# Side-chain replacements in a minibinder against a myosin motor domain

The target was a segment of a myosin motor domain-containing protein from Bilateria. Its site centred on two strands, flanked by helices with nonpolar surfaces and by a glycine-rich loop.

Target sequence: GDYIWIEPSSGREFDVAIGARVVSSEGRRIQVINDDCKEQWIATDRRIKTMHPSSIHGVEDMISLGDLHEAGILRNLLIRYNENLIYTYTGSILVAVNPYQILPIYTADQIKMYKDRKIGELPPHIFAIGDNAYTNMKRFAQDQCVIISGESGAGKTESTKLILQFLAAISGQHSWIEQQILEANPILEGF

Starting minibinder, 64 residues: DDDDIDEIIRRIYLHNVDKPSRSSIDRAAKAREEPEDESKANTARVIVVNDLKDILKFLKILRR

A model of the two together, with the target as the first chain:
């Protein structure tokens, strides 16, 4: 069946459409299956819109979304998050969703893989941000800035630690980051 | 390439901000745009979200 956006009903609380697939039609109602694999009937007078093909299975860079709106962004991040793909690009911006667990994506092999690779050549990753900053610093002889934004407790400090881990590793100074952690350095602990 | 990490840290600023900039996300969300080579060459942005419920709050901030 076709993929659609189901607009919120008239009682707007969290004004975000949801994605679903049409599985059957019966007169004045249609049966849809949502992204949680739950089926429901909705009335045919419900506001719906066709989902753009690029939005159906998710994308690594959201500038590629045909449904580049609130619901499209949310759904893309949700689809990827459910597959433990916590990083998604939006052009030059990286969106990181806190996984609340340790994922096996910060290994020495991962650091080696992202070194000297341009953003977009490999899956979205915080190491690509670090490498891009390092490479631009050297290539343009220009100081770089990485702005890490989010609510308190969202993982800004963890993102900072990961960038520092990457930079220390590619500069040959693996022990530097280990020493900072052992000393409970405030730079690594909190903001 | 065996650079001094202390020098790297001085030259690559890692700057934490409690709330993301609306203008950056809003531009990305509106339409496909070719990255500007000069305007963003020295600045990268990472937006960190607690969980997916916070994405709705995040998006409401961006709509302002």

The binder's first strand paired with the target backbone from Q144 to G150. Its second strand ran between target C145 to S149 on one side and L94 to N98 on the other. Its first helix lay against target Y134, L167 and W176, and its third against E70, L74 and L77.

All structures and changes in binding described here were computed, not measured. Each trial was made from, and compared with, the best design so far, called the reference.

## Trial 1: I9F and V17I

Binder I9, in the first helix, rested against target L164 and W176, while V17, in the first strand, made backbone hydrogen bonds with target I148 and G150. By the model's reckoning, the I9F and V17I variant was as good a binder as the reference, and it was not kept.

I17 preserved the pairing and reached target I147. F9 exchanged target W176 for L167, and binder I5 lost contact with both. Gains along the strand may have offset a poorer fit of the helix.

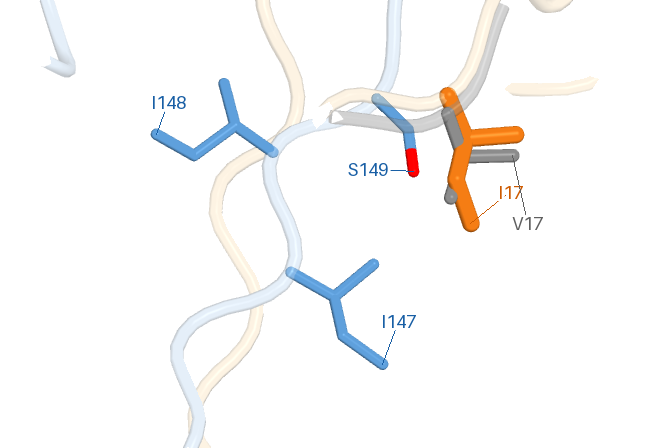
V17I beside target I147, I148 and S149, with the old side chain in gray, the new one in orange and target residues in blue. Here and below, any dashes link polar atoms that lie close in one sampled model; the discussion ignores those that don't recur across predictions.

## Trial 2: S23R and R45Y

Binder S23, in the second helix, had no lasting target contact, and R45, in the second strand, met target L94 only through its backbone. With S23R and R45Y, the binder was predicted to grip the target better, and it became the reference.

Y45 kept the backbone bond and lay against target I93 and I147, while R23 found no stable partner. A tyrosine ring probably suited these two nonpolar side chains better than a charged arginine, although neither replacement was tested alone.

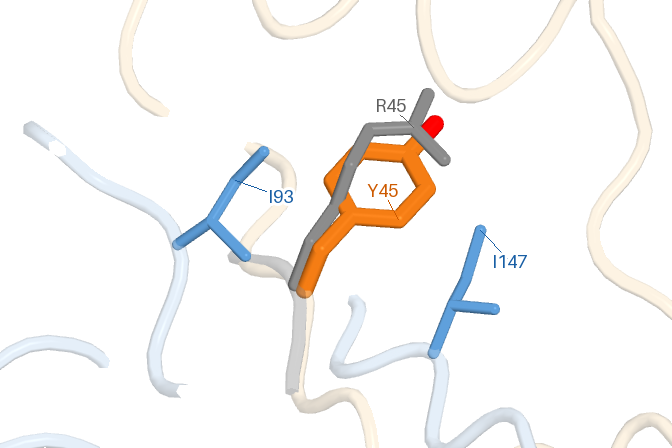
R45Y with target I93 and I147.

## Trial 3: V48I and L52E

Binder V48, in the second strand, sat against target I148 and A154 to K156. L52, in the third helix, touched target L77, L78 and V97. Introduced together, V48I and L52E were a neutral change for predicted binding, and the reference stood.

I48 reproduced the valine's contacts, and E52 leaned on target L74 instead of the leucine's partners. The site apparently had room for an extra methyl group and did not depend on leucine at binder position 52.

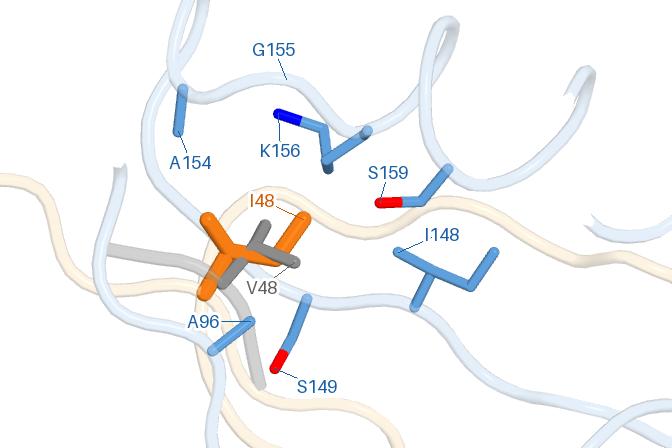
V48I among target I148, S149, A154, G155 and K156.

## Trial 4: H15N and K57A

Binder H15, in the first strand, touched target C145 and paired with V146 and I148. K57, in the third helix, formed a salt bridge with target E151. The model rated the H15N and K57A variant about as good a binder as the reference, which was retained.

N15 kept the backbone bonds, but the C145 contact and the salt bridge disappeared. Both seem to have been dispensable.

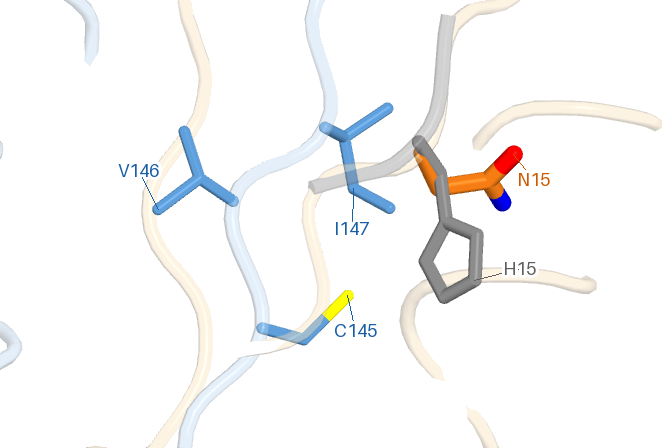
H15N alongside target C145, V146 and I147.

## Trial 5: V49F and L56I

Binder V49, in the second strand, paired with target A96 and N98 and touched V97. L56, in the third helix, met target E70 and L74. With V49F and L56I, the predicted grip was about the same, and neither was carried forward.

F49 remained paired while its ring met target V95, and I56 retained only L74. The preserved pairing may have mattered more than which valine the side chain covered.

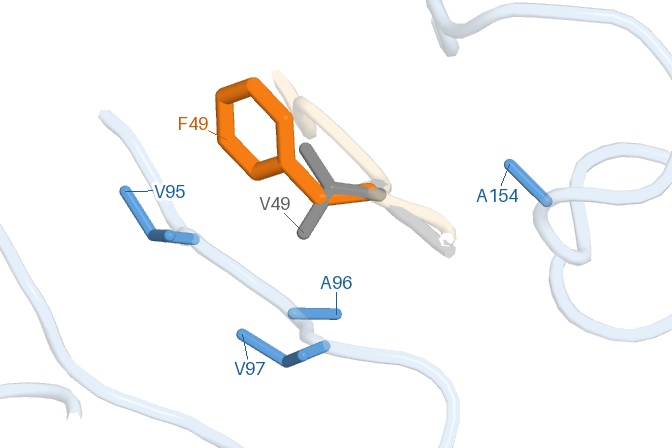
V49F near target V95, A96, V97 and A154.

## Trial 6: R11I and I47L

Binder R11, at the end of the first helix, lay against target M137, formed a salt bridge with D143 and bonded to the Q144 backbone. I47, in the second strand, touched target I93 and paired with L94 and A96. Together, R11I and I47L were a large setback for predicted binding and were dropped.

The variant could not be placed reliably on the target, so its contacts were unknown. Isoleucine cannot form the salt bridge, and leucine favors strands less than β-branched isoleucine does. Either could have contributed.

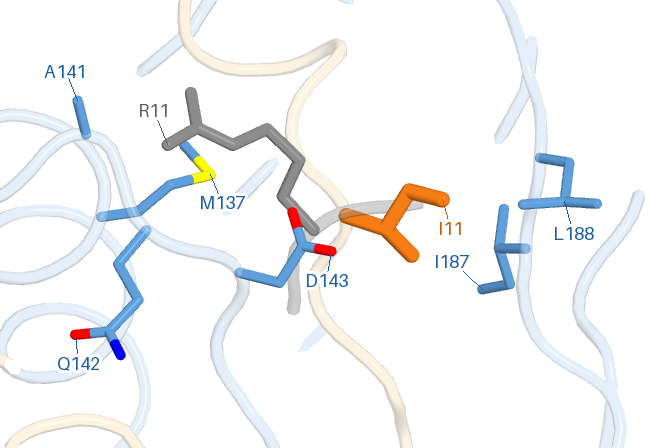
R11I with target M137, A141, Q142 and D143.

## Trial 7: Y45W and D54E

Binder Y45 covered target I93 and I147, and D54, in the third helix, sat near the similarly charged target E151. By the model's reckoning, the Y45W and D54E variant was a weaker binder than the reference, and it was set aside.

W45 kept the tyrosine's partners and added target S149, but binder V48 lost target K156. E54 now pressed against E151. The larger ring may have disturbed the strand, or the longer acid may have increased repulsion.

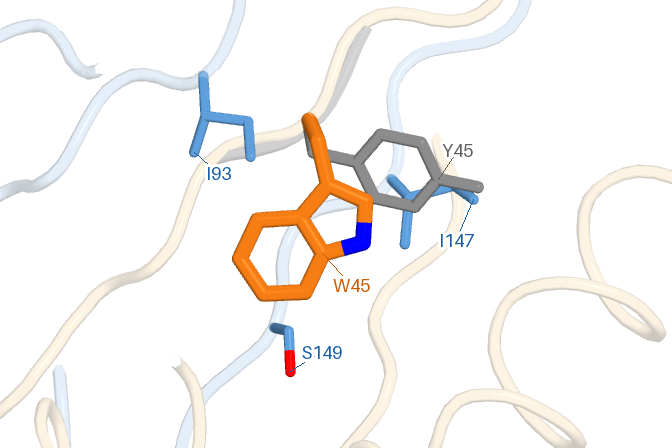
Y45W with target I93, I147 and S149.

## Trial 8: L14R and I47V

Binder L14, in the first strand, lay among target V146, T160, I163 and L164, while I47 touched target I93. With L14R and I47V, the binder was predicted to grip far worse, leaving the reference unchanged.

No dependable bound structure emerged. Placing a charge in a largely nonpolar pocket was the likelier cause, since valine preserves β-branching. However, I47 had also been replaced in the previous large loss, so it could not be ruled out.

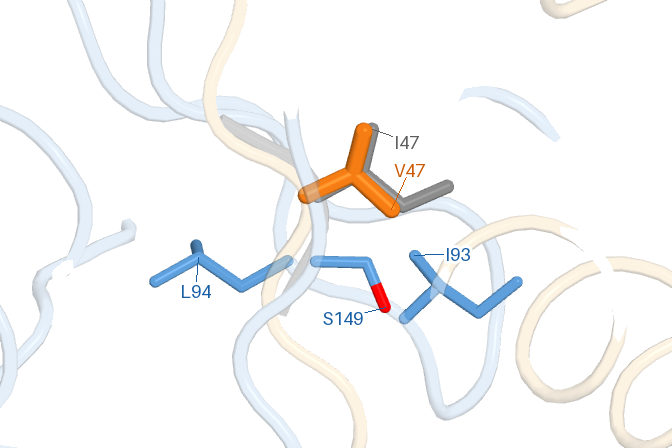
I47V near target I93, L94 and S149.

## Trial 9: D1V, N16W and D37E

Binder N16, in the first strand, touched target K156 and hydrogen-bonded to T160. In the binder's loops, D1 grazed target Y134, I170 and S171, and D37 had no persistent partner. Introduced into this binder, D1V, N16W and D37E were a setback for modelled binding and were not kept.

W16 held the old contacts and added target T157 and F191, while binder L14 lost T160. Neither V1 nor E37 engaged the target. The bulky indole may have crowded the neighboring pocket despite touching more surface.

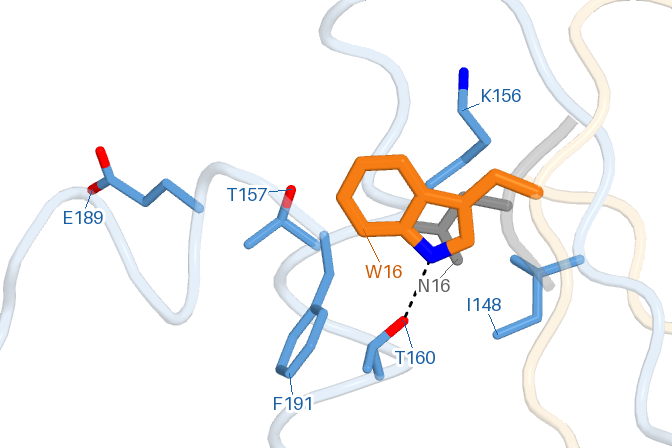
N16W among target K156, T157, T160 and F191.

## Trial 10: E34R, N42H and L52E

Of two binder loop residues, E34 made no lasting contact and N42 bonded only to the backbone of target C145. Binder L52 touched target L77, L78 and V97. The model judged the E34R, N42H and L52E variant a stronger binder, and it became the reference.

H42 lay against target N136 and F140 and hydrogen-bonded to Q142 and Q144. E52 met target L74, and R34 had no steady partner. In the second helix, binder I25 and R32 gained contacts with target I93 and G91, respectively. Since L52E had been part of a neutral pair, the loop replacements were the likelier contributors, but neither was isolated.

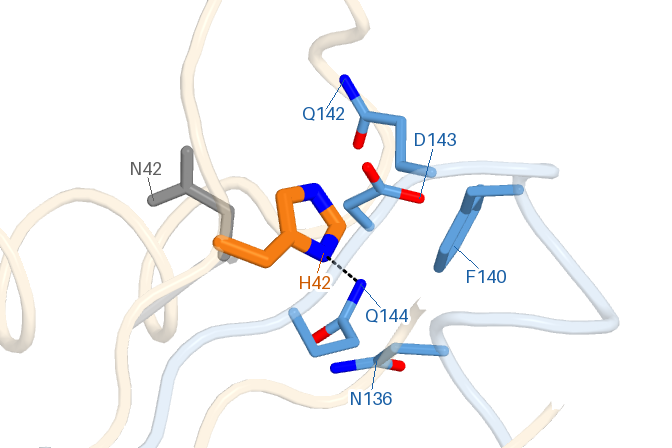
N42H with target N136, F140, Q142 and Q144.

## Trial 11: A28G and D37G

Binder A28, in the second helix, brushed target S92, and the backbone of loop residue D37 bonded to target Q142. With A28G and D37G, the computed grip was worse, and both were discarded.

G28 only skimmed target C145 and I147, G37 lost the bond, and binder I25 and R32 let go of target G91 to I93. Glycine's flexibility probably loosened the helix, the loop or both.

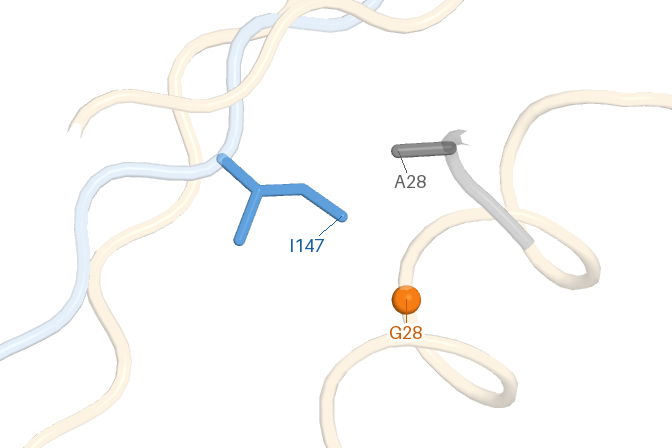
A28G near target I147, with the old binder laid onto the new pose.

## Trial 12: H42Q and A44S

Binder H42 contacted target N136, F140, Q142 and Q144, while A44, in the second strand, paired with target C145 and I147. H42Q and A44S together were neutral for predicted binding, so the reference stayed.

Q42 made backbone bonds with target D143 and C145, and S44 paired as alanine had. The histidine's side-chain contacts vanished at little apparent cost, which cautioned against crediting them alone for the gain in trial 10.

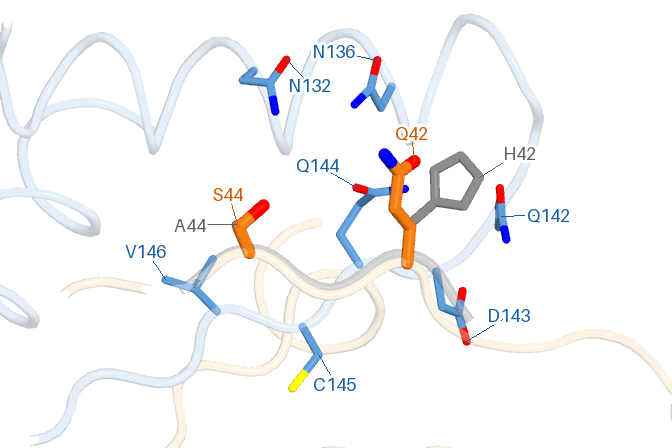
H42Q and A44S with target N136 and Q142 to V146.

## Trial 13: A29I, E38D and E52A

Binder A29, in the second helix, lightly touched target S92. The backbone of loop residue E38 bonded to target Q142, and E52 rested on target L74. By the model's reckoning, the A29I, E38D and E52A variant was a far weaker binder, and it was dropped.

I29 and D38 had no stable contacts, A52 scarcely reached L74, and the second helix again lost target G91 to I93. Added bulk at position 29 may have shifted that helix, but the contacts did not fully explain so large a loss.

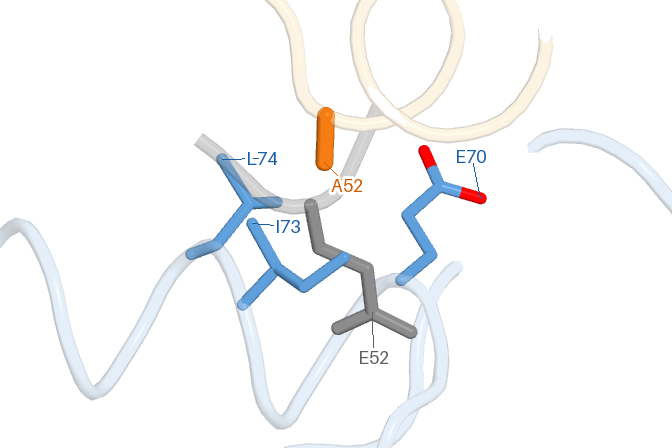
E52A near target E70, I73 and L74, with the old binder superimposed on the new pose.

## Trial 14: D1Y and R32V

The binder's terminal D1 grazed target S171. R32, in the second helix, bonded to the backbone of target G91 and lay against S92 and I119. D1Y and R32V were a setback for computed binding and were not retained.

Neither new residue held a target contact, and the binder's adjoining loop lost contacts with target F140 and Q142. Valine lacks arginine's reach and side-chain hydrogen bonding and suits helices less well, making R32V the more plausible cause.

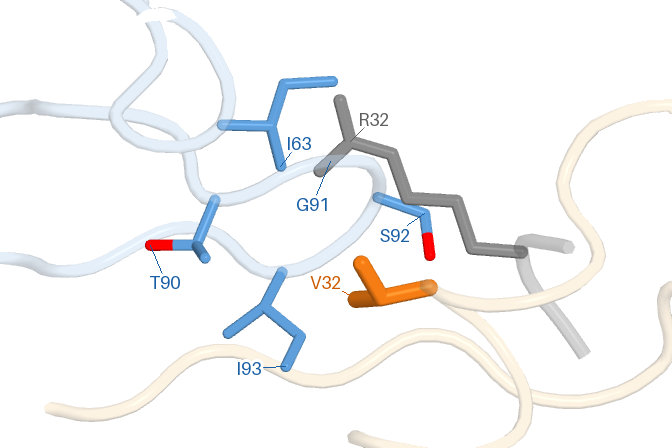
R32V near target T90 to I93, with the old binder laid onto the new pose.

## Trial 15: P20L and S24A

Binder P20, in the loop after the first strand, brushed target S149, and S24, in the second helix, brushed target I147. With P20L and S24A, the binder was predicted to grip better, and it became the reference.

L20 lay along target S149, G150 and E151, and its backbone hydrogen-bonded to E151. A24 made no lasting contact. Binder I25 and R32 exchanged target G91 to I93 for S149 and C145, so their earlier partners were evidently replaceable. Removing proline's constraint may have let the loop settle against the target, while alanine may have steadied the helix.

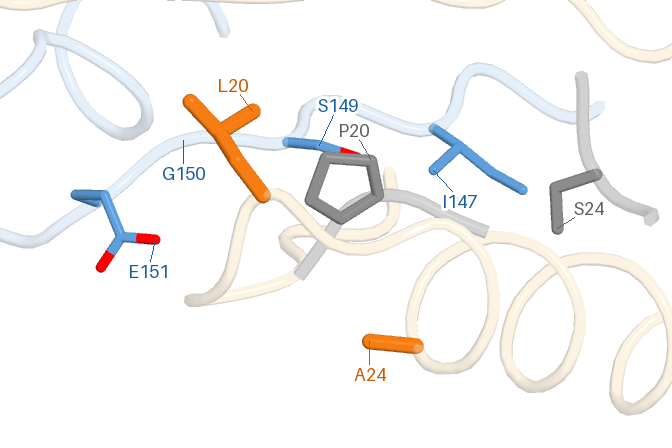
P20L and S24A with target I147, S149, G150 and E151.

## Trial 16: V17A, R22L and V48I

Binder V17 paired with target I148 and G150 and touched S149. R22, in the second helix, had no steady partner, and V48 sat against target A154 to K156. Together, V17A, R22L and V48I were a large setback for predicted binding, and the reference stood.

A17 kept the valine's contacts, L22 did not engage the target, and I48 exchanged target G155 for I148. Binder R32 and N50 lost contacts with target C145 and S152, respectively. These modest shifts explained the outcome poorly. V48I had been tolerated in trial 3, so alanine's low strand preference or an exposed leucine may have been responsible.

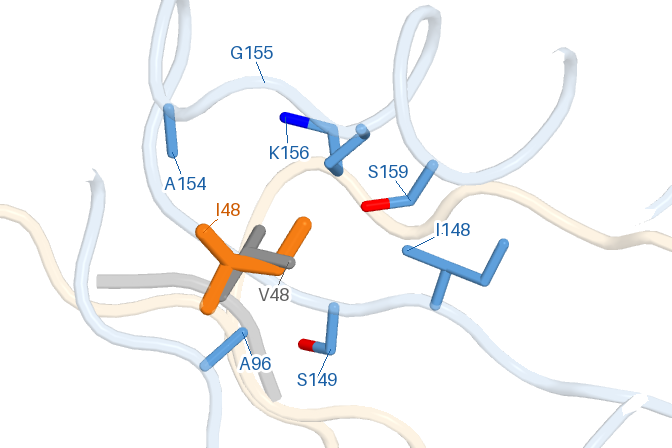
V48I among target A96, I148, A154, G155 and K156.

## The design with P20L, S23R, S24A, E34R, N42H, R45Y and L52E

The best design came from trial 15 and included the replacements from trials 2 and 10. It was predicted to bind far better than the start, with a confidently modelled interface.

Final sequence: DDDDIDEIIRRIYLHNVDKLSRRAIDRAAKARERPEDESKAHTAYVIVVNDEKDILKFLKILRR

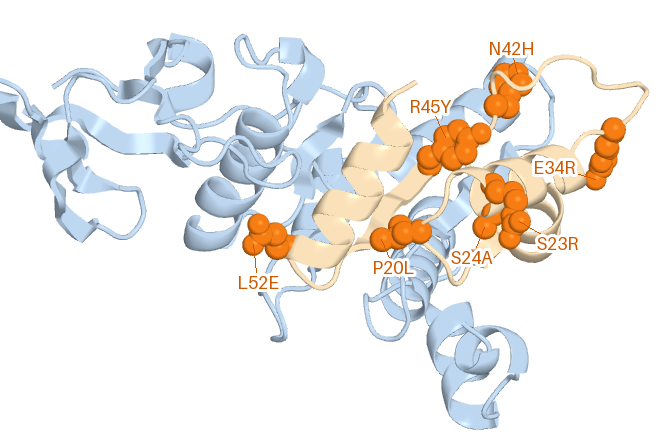
The whole final complex, with the target in pale blue, the binder in pale orange and side chains that differ from the start as orange spheres.

The predictions favored a binder anchored by two strands paired with target Q144 to G150 and L94 to N98. Nonpolar side chains at binder I12, L14, V46 and V48 filled the adjoining surfaces, with I5, I8, I9, I55 and L59 covering the flanking helices. At the edges, binder D3, R11 and D18 complemented target K138, D143 and K156.

The favored combinations placed tyrosine at binder position 45 over target I147, leucine at 20 against target S149 to E151, and histidine at 42, where glutamine served about as well. They also retained arginine at 32. Positions 15, 49, 56 and 57 tolerated the replacements tried.

Because replacements always came in groups, the cautions remain inferences. The predictions argued against a charge at binder position 14, tryptophan at 16 or 45, glycine at 28 or 37, and bulk at 29 combined with shorter side chains at 38 and 52. They also disfavored variants that gave up R11 or I47, or that combined alanine at 17 with leucine at 22. Side chains that fitted around the paired strands appeared to matter more than simply touching more of the target.